# A helical minibinder against a C39-like peptidase

The chemical problem at this site is to cover exposed hydrophobic side chains while satisfying the polar groups scattered among them. Phenylalanine, tyrosine, isoleucine and proline lie alongside several asparagines, an aspartate and a lysine. The target is a peptidase C39-like family protein from Thermoanaerobacteraceae, and the binder is a 79-residue minibinder that meets it with two helices.

Target sequence: MIYYWDSHGYPNLVTTETSNQVIEKLATYMGTDSSGSTNVFNIIPGTIQYIKSKGYTNFDGYNLNPPTYYDIRNEIDNSRPLLLSVIGHPTYKNHTMTCVGYEYTTELGQITEKYVIVHDTWSSTPADVYITFDGTFKYADIFIP

Starting binder: MDYLRRDLENFLATARRYRDAGEDISELAEENAPLFAGAVDRWSDQHRANWPEYRRLLVELYEVTGERGFADLAARLRQ

The two are predicted to dock like this:
Amino acid sequence: MIYYWDSHGYPNLVTTETSNQVIEKLATYMGTDSSGSTNVFNIIPGTIQYIKSKGYTNFDGYNLNPPTYYDIRNEIDNSRPLLLSVIGHPTYKNHTMTCVGYEYTTELGQITEKYVIVHDTWSSTPADVYITFDGTFKYADIFIP
Amino acid sequence: MDYLRRDLENFLATARRYRDAGEDISELAEENAPLFAGAVDRWSDQHRANWPEYRRLLVELYEVTGERGFADLAARLRQ
Repeated sequence: MIYYWDSHGYPNLVTTETSNQVIEKLATYMGTDSSGSTNVFNIIPGTIQYIKSKGYTNFDGYNLNPPTYYDIRNEIDNSRPLLLSVIGHPTYKNHTMTCVGYEYTTELGQITEKYVIVHDTWSSTPADVYITFDGTFKYADIFIP
Repeated sequence: MDYLRRDLENFLATARRYRDAGEDISELAEENAPLFAGAVDRWSDQHRANWPEYRRLLVELYEVTGERGFADLAARLRQ
């Protein structure tokens, strides 16, 4: 998320920081606990505090609990990645991922298979992973520059 | 910006939509109540003038969803 916006019009979001330093600063702002868990309602205000610490005061954000597929399409169609959290997913269990795209199929004019394209942060998977959008997608964090 | 107020307002709107559609929100409300408790603990002190509004939104969430965690949280924000 932060690196996307750093490369898309907000170049001061990462200045002297390594990737680990960005992660640590965000974790501090969001109140991430020692087990690496973060309350989804802390992500927006914590991330906005980080963005403000780098001099950008116009970013806004909100949560959708749960998101609809159309909410996701709308953000991606406006060139805005978003965070998606799954709860009880058969593969990811409880996990937060950056959504960078979507893809769907249709039959008889109806959407039949719905995918989100994510960066799941797992070293064993491709950068872009296709996941079926289903009821385990419980939370979305939307950022608007 | 008061993101806690916005998050409470958005979830209340979601809860009302579930109720109007006859959809069961019990699981979602049970999942969200402790998350809102944590958010109140972390962010509410920055917006003390908004505590009456947080209480009102939490009482409404309890009334719409039946989730007692919202009522308990509203009681914690009494002045």

All structures and binding effects here are computed, not measured. Each trial mutates the binder and is compared with the working design, the best one so far. Mutations always arrive in groups, so individual contributions can only be inferred.

## The first helix and its surroundings

Trial 1 makes R6Y+V40A. Binder R6, on the first helix, forms a salt bridge with target D60 and a hydrogen bond to the backbone of target G61; binder V40 has no steady contact. The predicted outcome is an improvement, and both mutations enter the working design. Neither new residue holds a steady contact, but binder N32 now packs on target F41 and bonds to target Y139, while binder D7 loses its bond to target N63. The binder may be settling differently, though the contacts don't show which mutation is responsible.

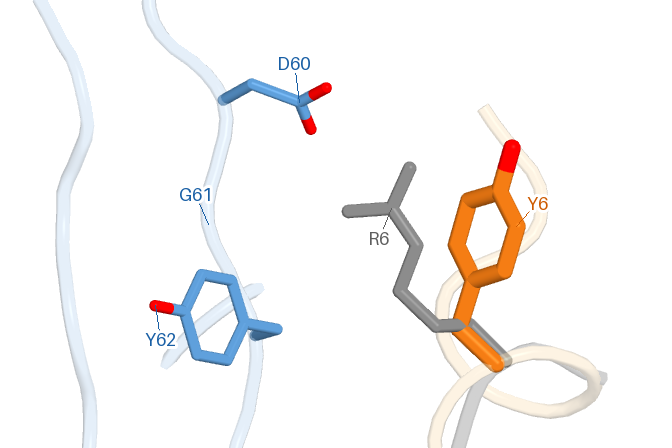
R6Y beside target D60, G61 and Y62, with the old side chain gray, the new one orange and target residues blue. Each close-up shows one of several predicted models, with close polar atoms joined by dashes; the text goes by what most predictions agree on, which may be fewer bonds.

Trial 2 is T14S+A29I. Binder T14 grazes target N65 and P66, and A29 has no steady partner. This variant is predicted to be a far weaker binder, with no reliable placement on the target. Such slight contacts don't explain that; the bulkier isoleucine might disturb the binder's own packing.

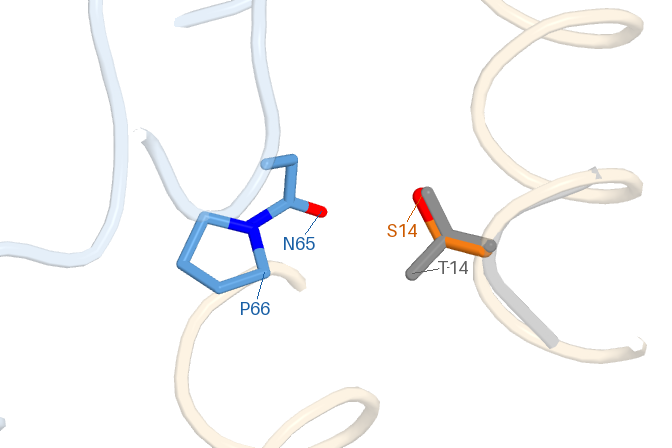
T14S overlaid on the earlier pose, near target N65 and P66.

## Around target F41 and its neighbors

Trial 3 combines Y18F+L35R. Binder Y18 just reaches target P66, while L35 packs on target N39 and F41 and bonds to N39 through its backbone. With these in place, the binder is expected to fall far short of the working design. No dependable pose emerges. I suspect the arginine, which puts a long, charged side chain where leucine covered an aromatic ring.

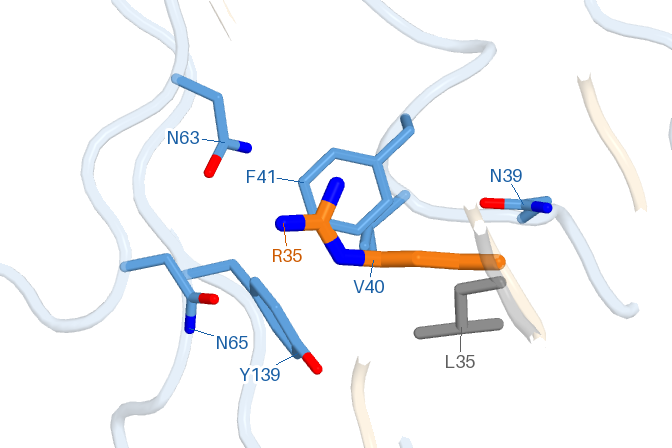
L35R overlaid on the earlier pose, with target N39, F41 and Y139 among the residues drawn.

In trial 4, D7W+Y18L replaces a binder aspartate lying against target F41 and the tyrosine near target P66. The modelled complex shows severely impaired binding, and its geometry is uncertain. Tryptophan may be too large for this spot, although the loss of the tyrosine could also matter.

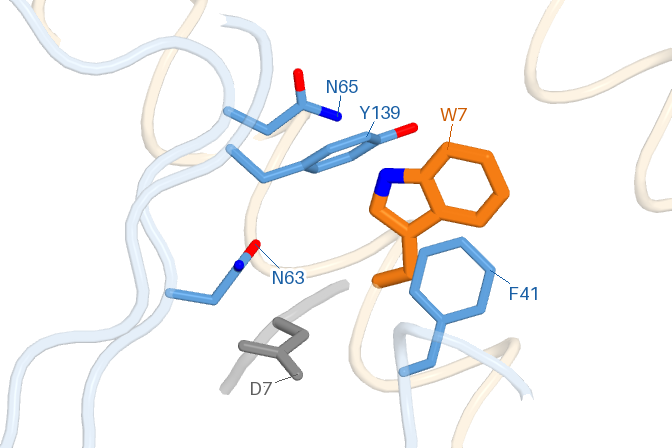
D7W with target F41, N63, N65 and Y139.

Trial 5 makes Y3V+L35I+F36I. Binder Y3 covers target I44 and P45 and bonds to target D60; L35 and F36 both rest on target F41. The mutations seem to hurt predicted binding badly, leaving no trustworthy pose. All three new residues are hydrophobic but β-branched, so they probably cannot reproduce the reach and shape of the originals.

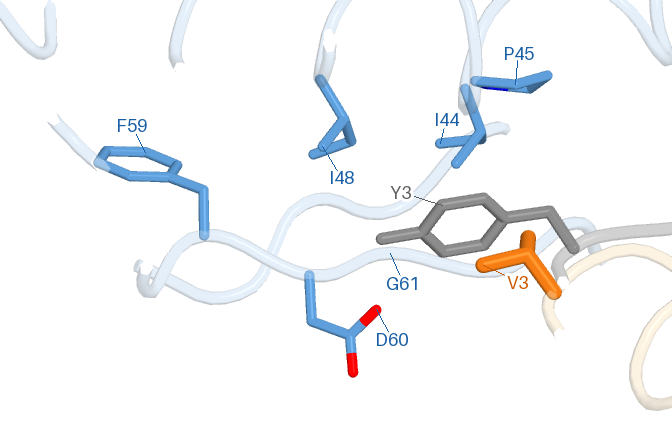
Y3V overlaid on the earlier pose, near target I44, P45, I48 and D60.

Trial 6 tests Y18V+G38E, where binder Y18 brushes target P66 and G38 brushes target N39. The computed call is worse. Binder E38 gains hydrogen bonds to target N39 and N42, while V18 has no steady contact. Exposed hydrogen bonds often gain little over those made with water, and they may not repay the loss of the tyrosine.

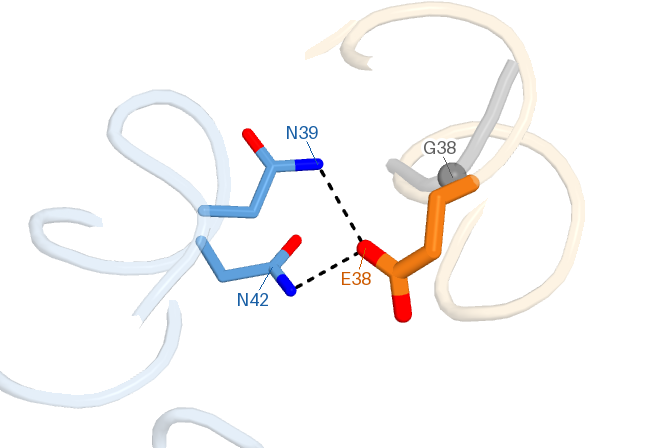
G38E with target N39 and N42.

## The second helix, target Y139 and the N65 loop

Trial 7 brings E31I+N32D. Binder E31 lies lightly against target I87 and Y139; N32 packs on target F41 and bonds to target N65 and Y139. The prediction is an improvement, and the pair is carried forward. Binder I31 still only skims its neighbors. Binder D32 keeps the F41 contact and the Y139 bond, loses the N65 bond and adds packing on Y139, and binder F11 now rests on target N65. Plausibly, isoleucine suits the nonpolar surroundings better than glutamate, while aspartate is a good acceptor for the tyrosine hydroxyl.

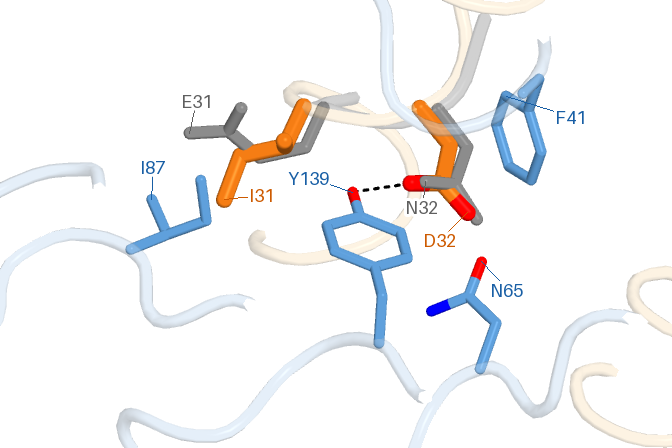
N32D and E31I with target F41, N65, I87 and Y139.

Trial 8 is M1H+F11Q. Binder M1 barely reaches target D60, and F11 has that contact with target N65. The variant is modelled as a weaker binder. Binder H1 stays marginal and Q11 bonds to N65, but binder L28 leaves N65 and D32 leaves target F41. The phenylalanine may help position the helices in a way a flexible amide cannot.

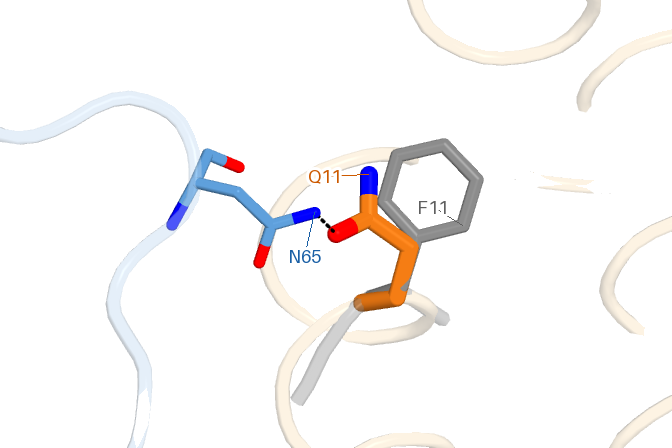
F11Q beside target N65.

Trial 9, L35A+A39V, changes the binder leucine on target N39 and F41 and an alanine at the fringe of target N39, F41 and N42. The binder is predicted to underperform the working design by a wide margin. Binder A35 keeps its backbone bond and F41 contact, and V39 packs on N39 and F41, but binder R42 loses its bonds to the backbone of target T28 and Y29. Moving bulk one turn along the helix seems to shift how it sits.

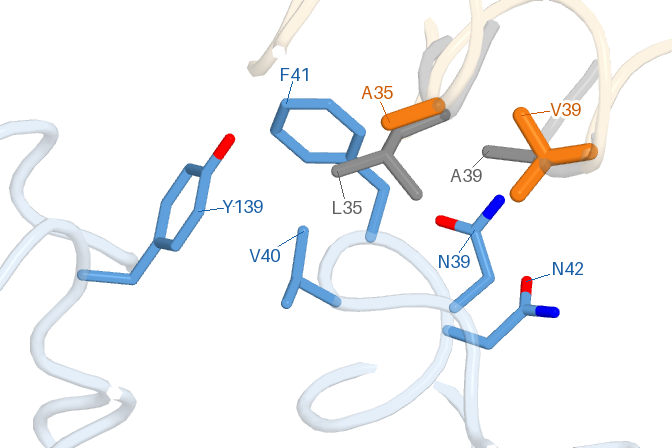
L35A and A39V with target N39, V40, F41, N42 and Y139.

Trial 10 makes R5L+Y6R+L28Q. Binder R5 has no steady contact, Y6 by now packs on target Y62, and L28 lies on target N65 and K138. The complex shows improved binding in the prediction and becomes the working design. Binder L5 makes no steady contact, and R6 recovers its links to target D60 and G61. Binder Q28 keeps leucine's partners, adds target P66 and bonds to the K138 backbone, while binder I31 gains target I87 and Y18 gains P66. Glutamine plausibly fits because it can both pack and bond. Arginine's share is unclear, since replacing it was part of the gain in trial 1.

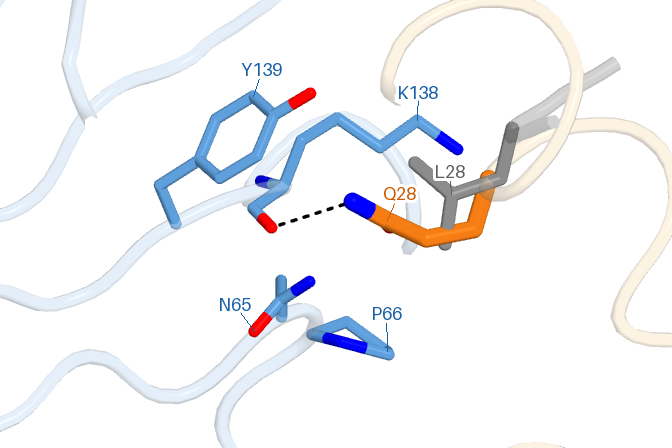
L28Q with target N65, P66, K138 and Y139.

Trial 11 tries F11Y+I31V+F36E. Binder F11 now only grazes target N65, I31 packs on target I87, K138 and Y139, and F36 lies on target F41. The combination seems very damaging to predicted binding, and no convincing pose is found. Swapping an aromatic partner of F41 for a carboxylate is the likeliest cause, though the shorter valine may contribute.

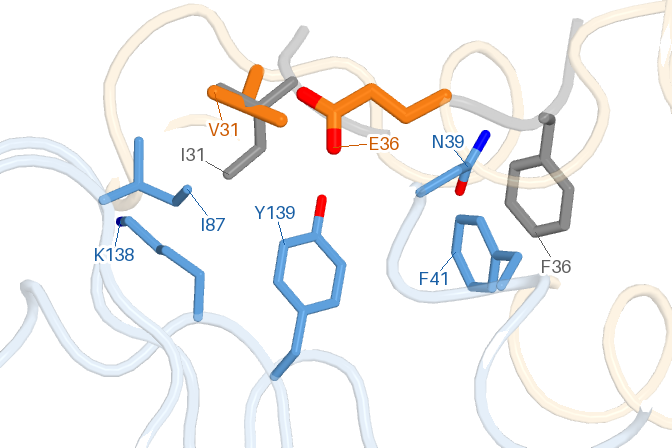
I31V and F36E overlaid on the earlier pose, with target F41, I87, K138 and Y139.

Trial 12 is R6Y+I31G+D32R. It replaces the binder's salt bridge partner for target D60, its isoleucine on target I87, and an aspartate that now bonds to both target N65 and Y139. The computed verdict is far worse, without a reliable pose. Tyrosine at 6 was tolerated earlier, so I look to the other two: glycine removes packing and loosens a helix, and arginine reverses the charge while adding bulk.

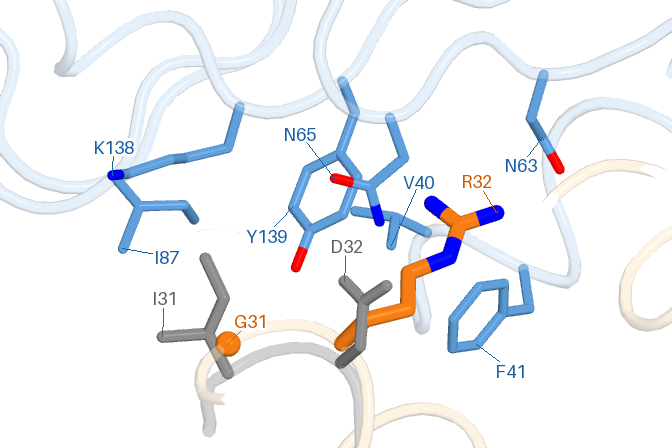
D32R and I31G with target F41, N65, I87, K138 and Y139.

## Target K138 and the flanks of F41

Trial 13 makes D7S+Q28D. Binder D7 touches target F41 and bonds to target N63, while Q28 spans target N65, P66 and K138. The predicted outcome is a decline. Binder S7 preserves both contacts, and D28 forms a salt bridge with K138 but gives up glutamine's packing and backbone bond. Binder I31 also loses its packing. An exposed ion pair appears to be a poor exchange for that close fit.

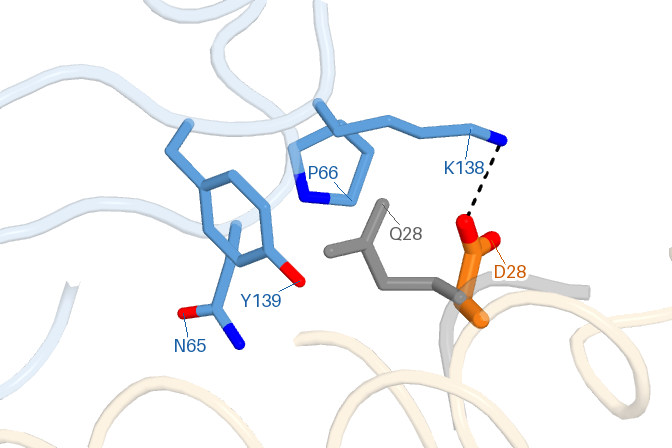
Q28D with target N65, P66, K138 and Y139.

Trial 14, D32V+L35Q, alters two binder residues that both pack on target F41 and Y139. The variant is expected to bind far more weakly. Binder V32 retains only F41, losing the bonds to target N65 and Y139. Binder Q35 gains a bond to the backbone of target V40 but leaves Y139. The polar and nonpolar roles of these positions apparently cannot be exchanged.

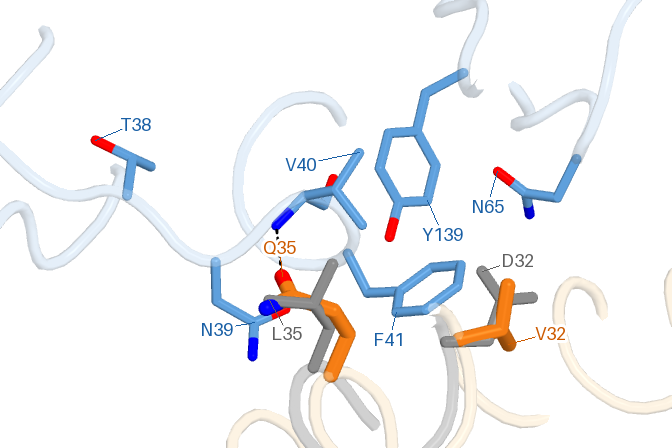
L35Q and D32V with target N39, V40, F41, N65 and Y139.

Trial 15 applies Q28F+D32I to the binder residues that bond to the target's K138 backbone and its N65 and Y139. With these in place, modelled binding falls far below the working design's. Both new side chains pack widely, including on N65 and Y139, but those hydrogen bonds vanish, as does the salt bridge from binder E27 to K138. Covering polar groups without giving them partners is probably costly.

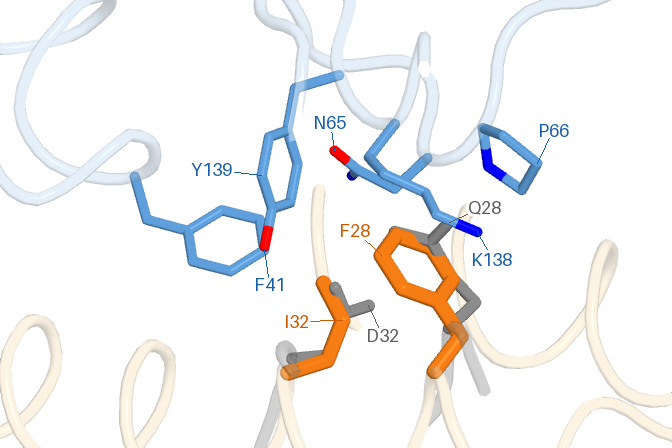
Q28F and D32I with target F41, N65, P66, K138 and Y139.

Trial 16 is E27Q+L35I+R42L. Binder E27 pairs with target K138, L35 packs on target N39, F41 and Y139, and R42 bonds to the backbone of target T28 and Y29. The complex shows impaired binding in the model. Binder Q27 and L42 barely reach the target, and I35 trades packing on N39 for target V40. Losing polar anchors at both ends of this stretch could explain the decline, as could the leucine's changed shape.

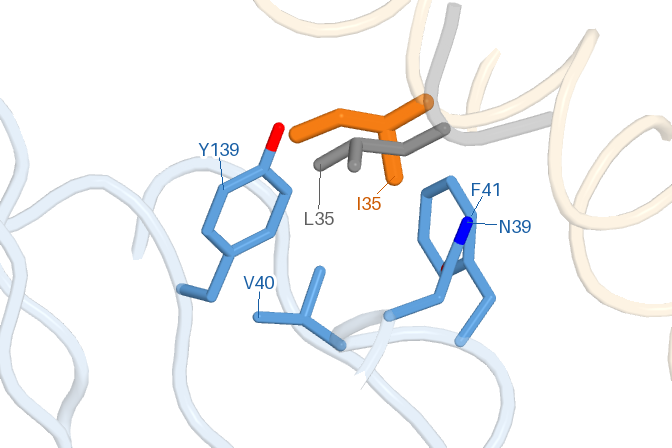
L35I with target N39, V40, F41 and Y139.

Trial 17 makes R6H+D32I, replacing the binder arginine on target D60 and G61 and the aspartate bonded to target N65 and Y139. The pair seems to hurt predicted binding greatly. Binder H6 only brushes target Y62, and I32 again packs without hydrogen bonding. Since position 6 has done without its salt bridge before, and every replacement of D32 accompanies a large drop, the aspartate is the stronger suspect.

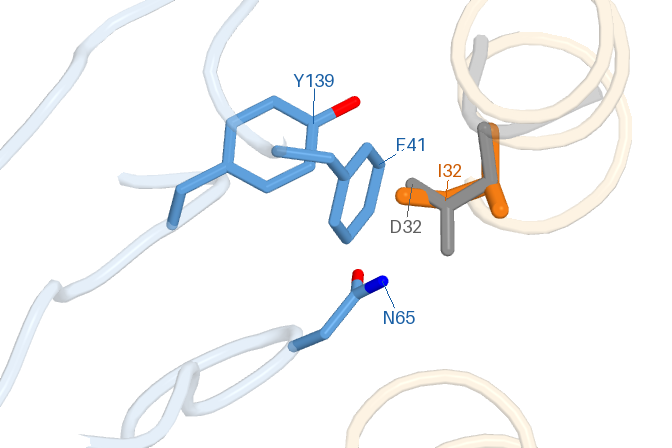
D32I with target F41, N65 and Y139.

## What the target wants

The best design comes from trial 10 and differs from the start by R5L+L28Q+E31I+N32D+V40A. It is predicted to bind far better than the starting design, with a confidently modelled interface.

Final binder: MDYLLRDLENFLATARRYRDAGEDISEQAEIDAPLFAGAADRWSDQHRANWPEYRRLLVELYEVTGERGFADLAARLRQ

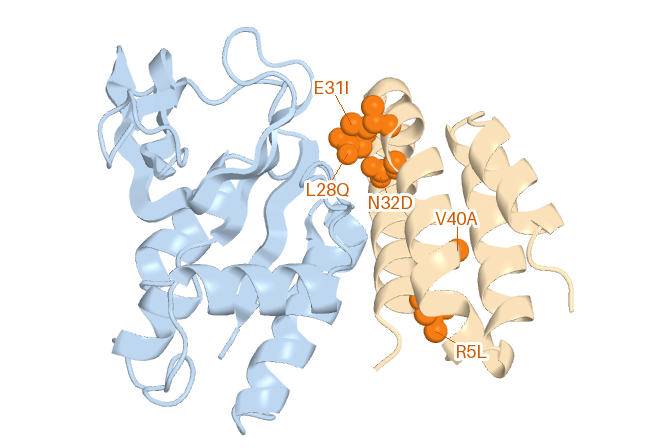
The final complex, with the target pale blue, the binder pale orange and side chains that differ from the start as orange spheres.

The predictions favor a hydrophobic center on the second helix: binder L35 and F36 against target F41, and I31 against target I87, K138 and Y139. Within it they favor polar side chains that also pack, with binder D32 bonding to target N65 and Y139, and Q28 reaching the target K138 backbone.

Around that center, the favored design places binder Y3 and W43 on target P45, Y18 on target P66, and D7 by target N63. Binder E27 pairs with target K138, and R42 bonds to the target backbone at T28 and Y29. Binder R6 pairs with target D60, though that position looks more forgiving.

Bearing in mind that no mutation was tested alone, the predictions argue against replacing L35 or F36, shrinking I31, or putting a hydrophobic or positive residue at 32. They also discourage giving up close packing for an extra exposed hydrogen bond or salt bridge.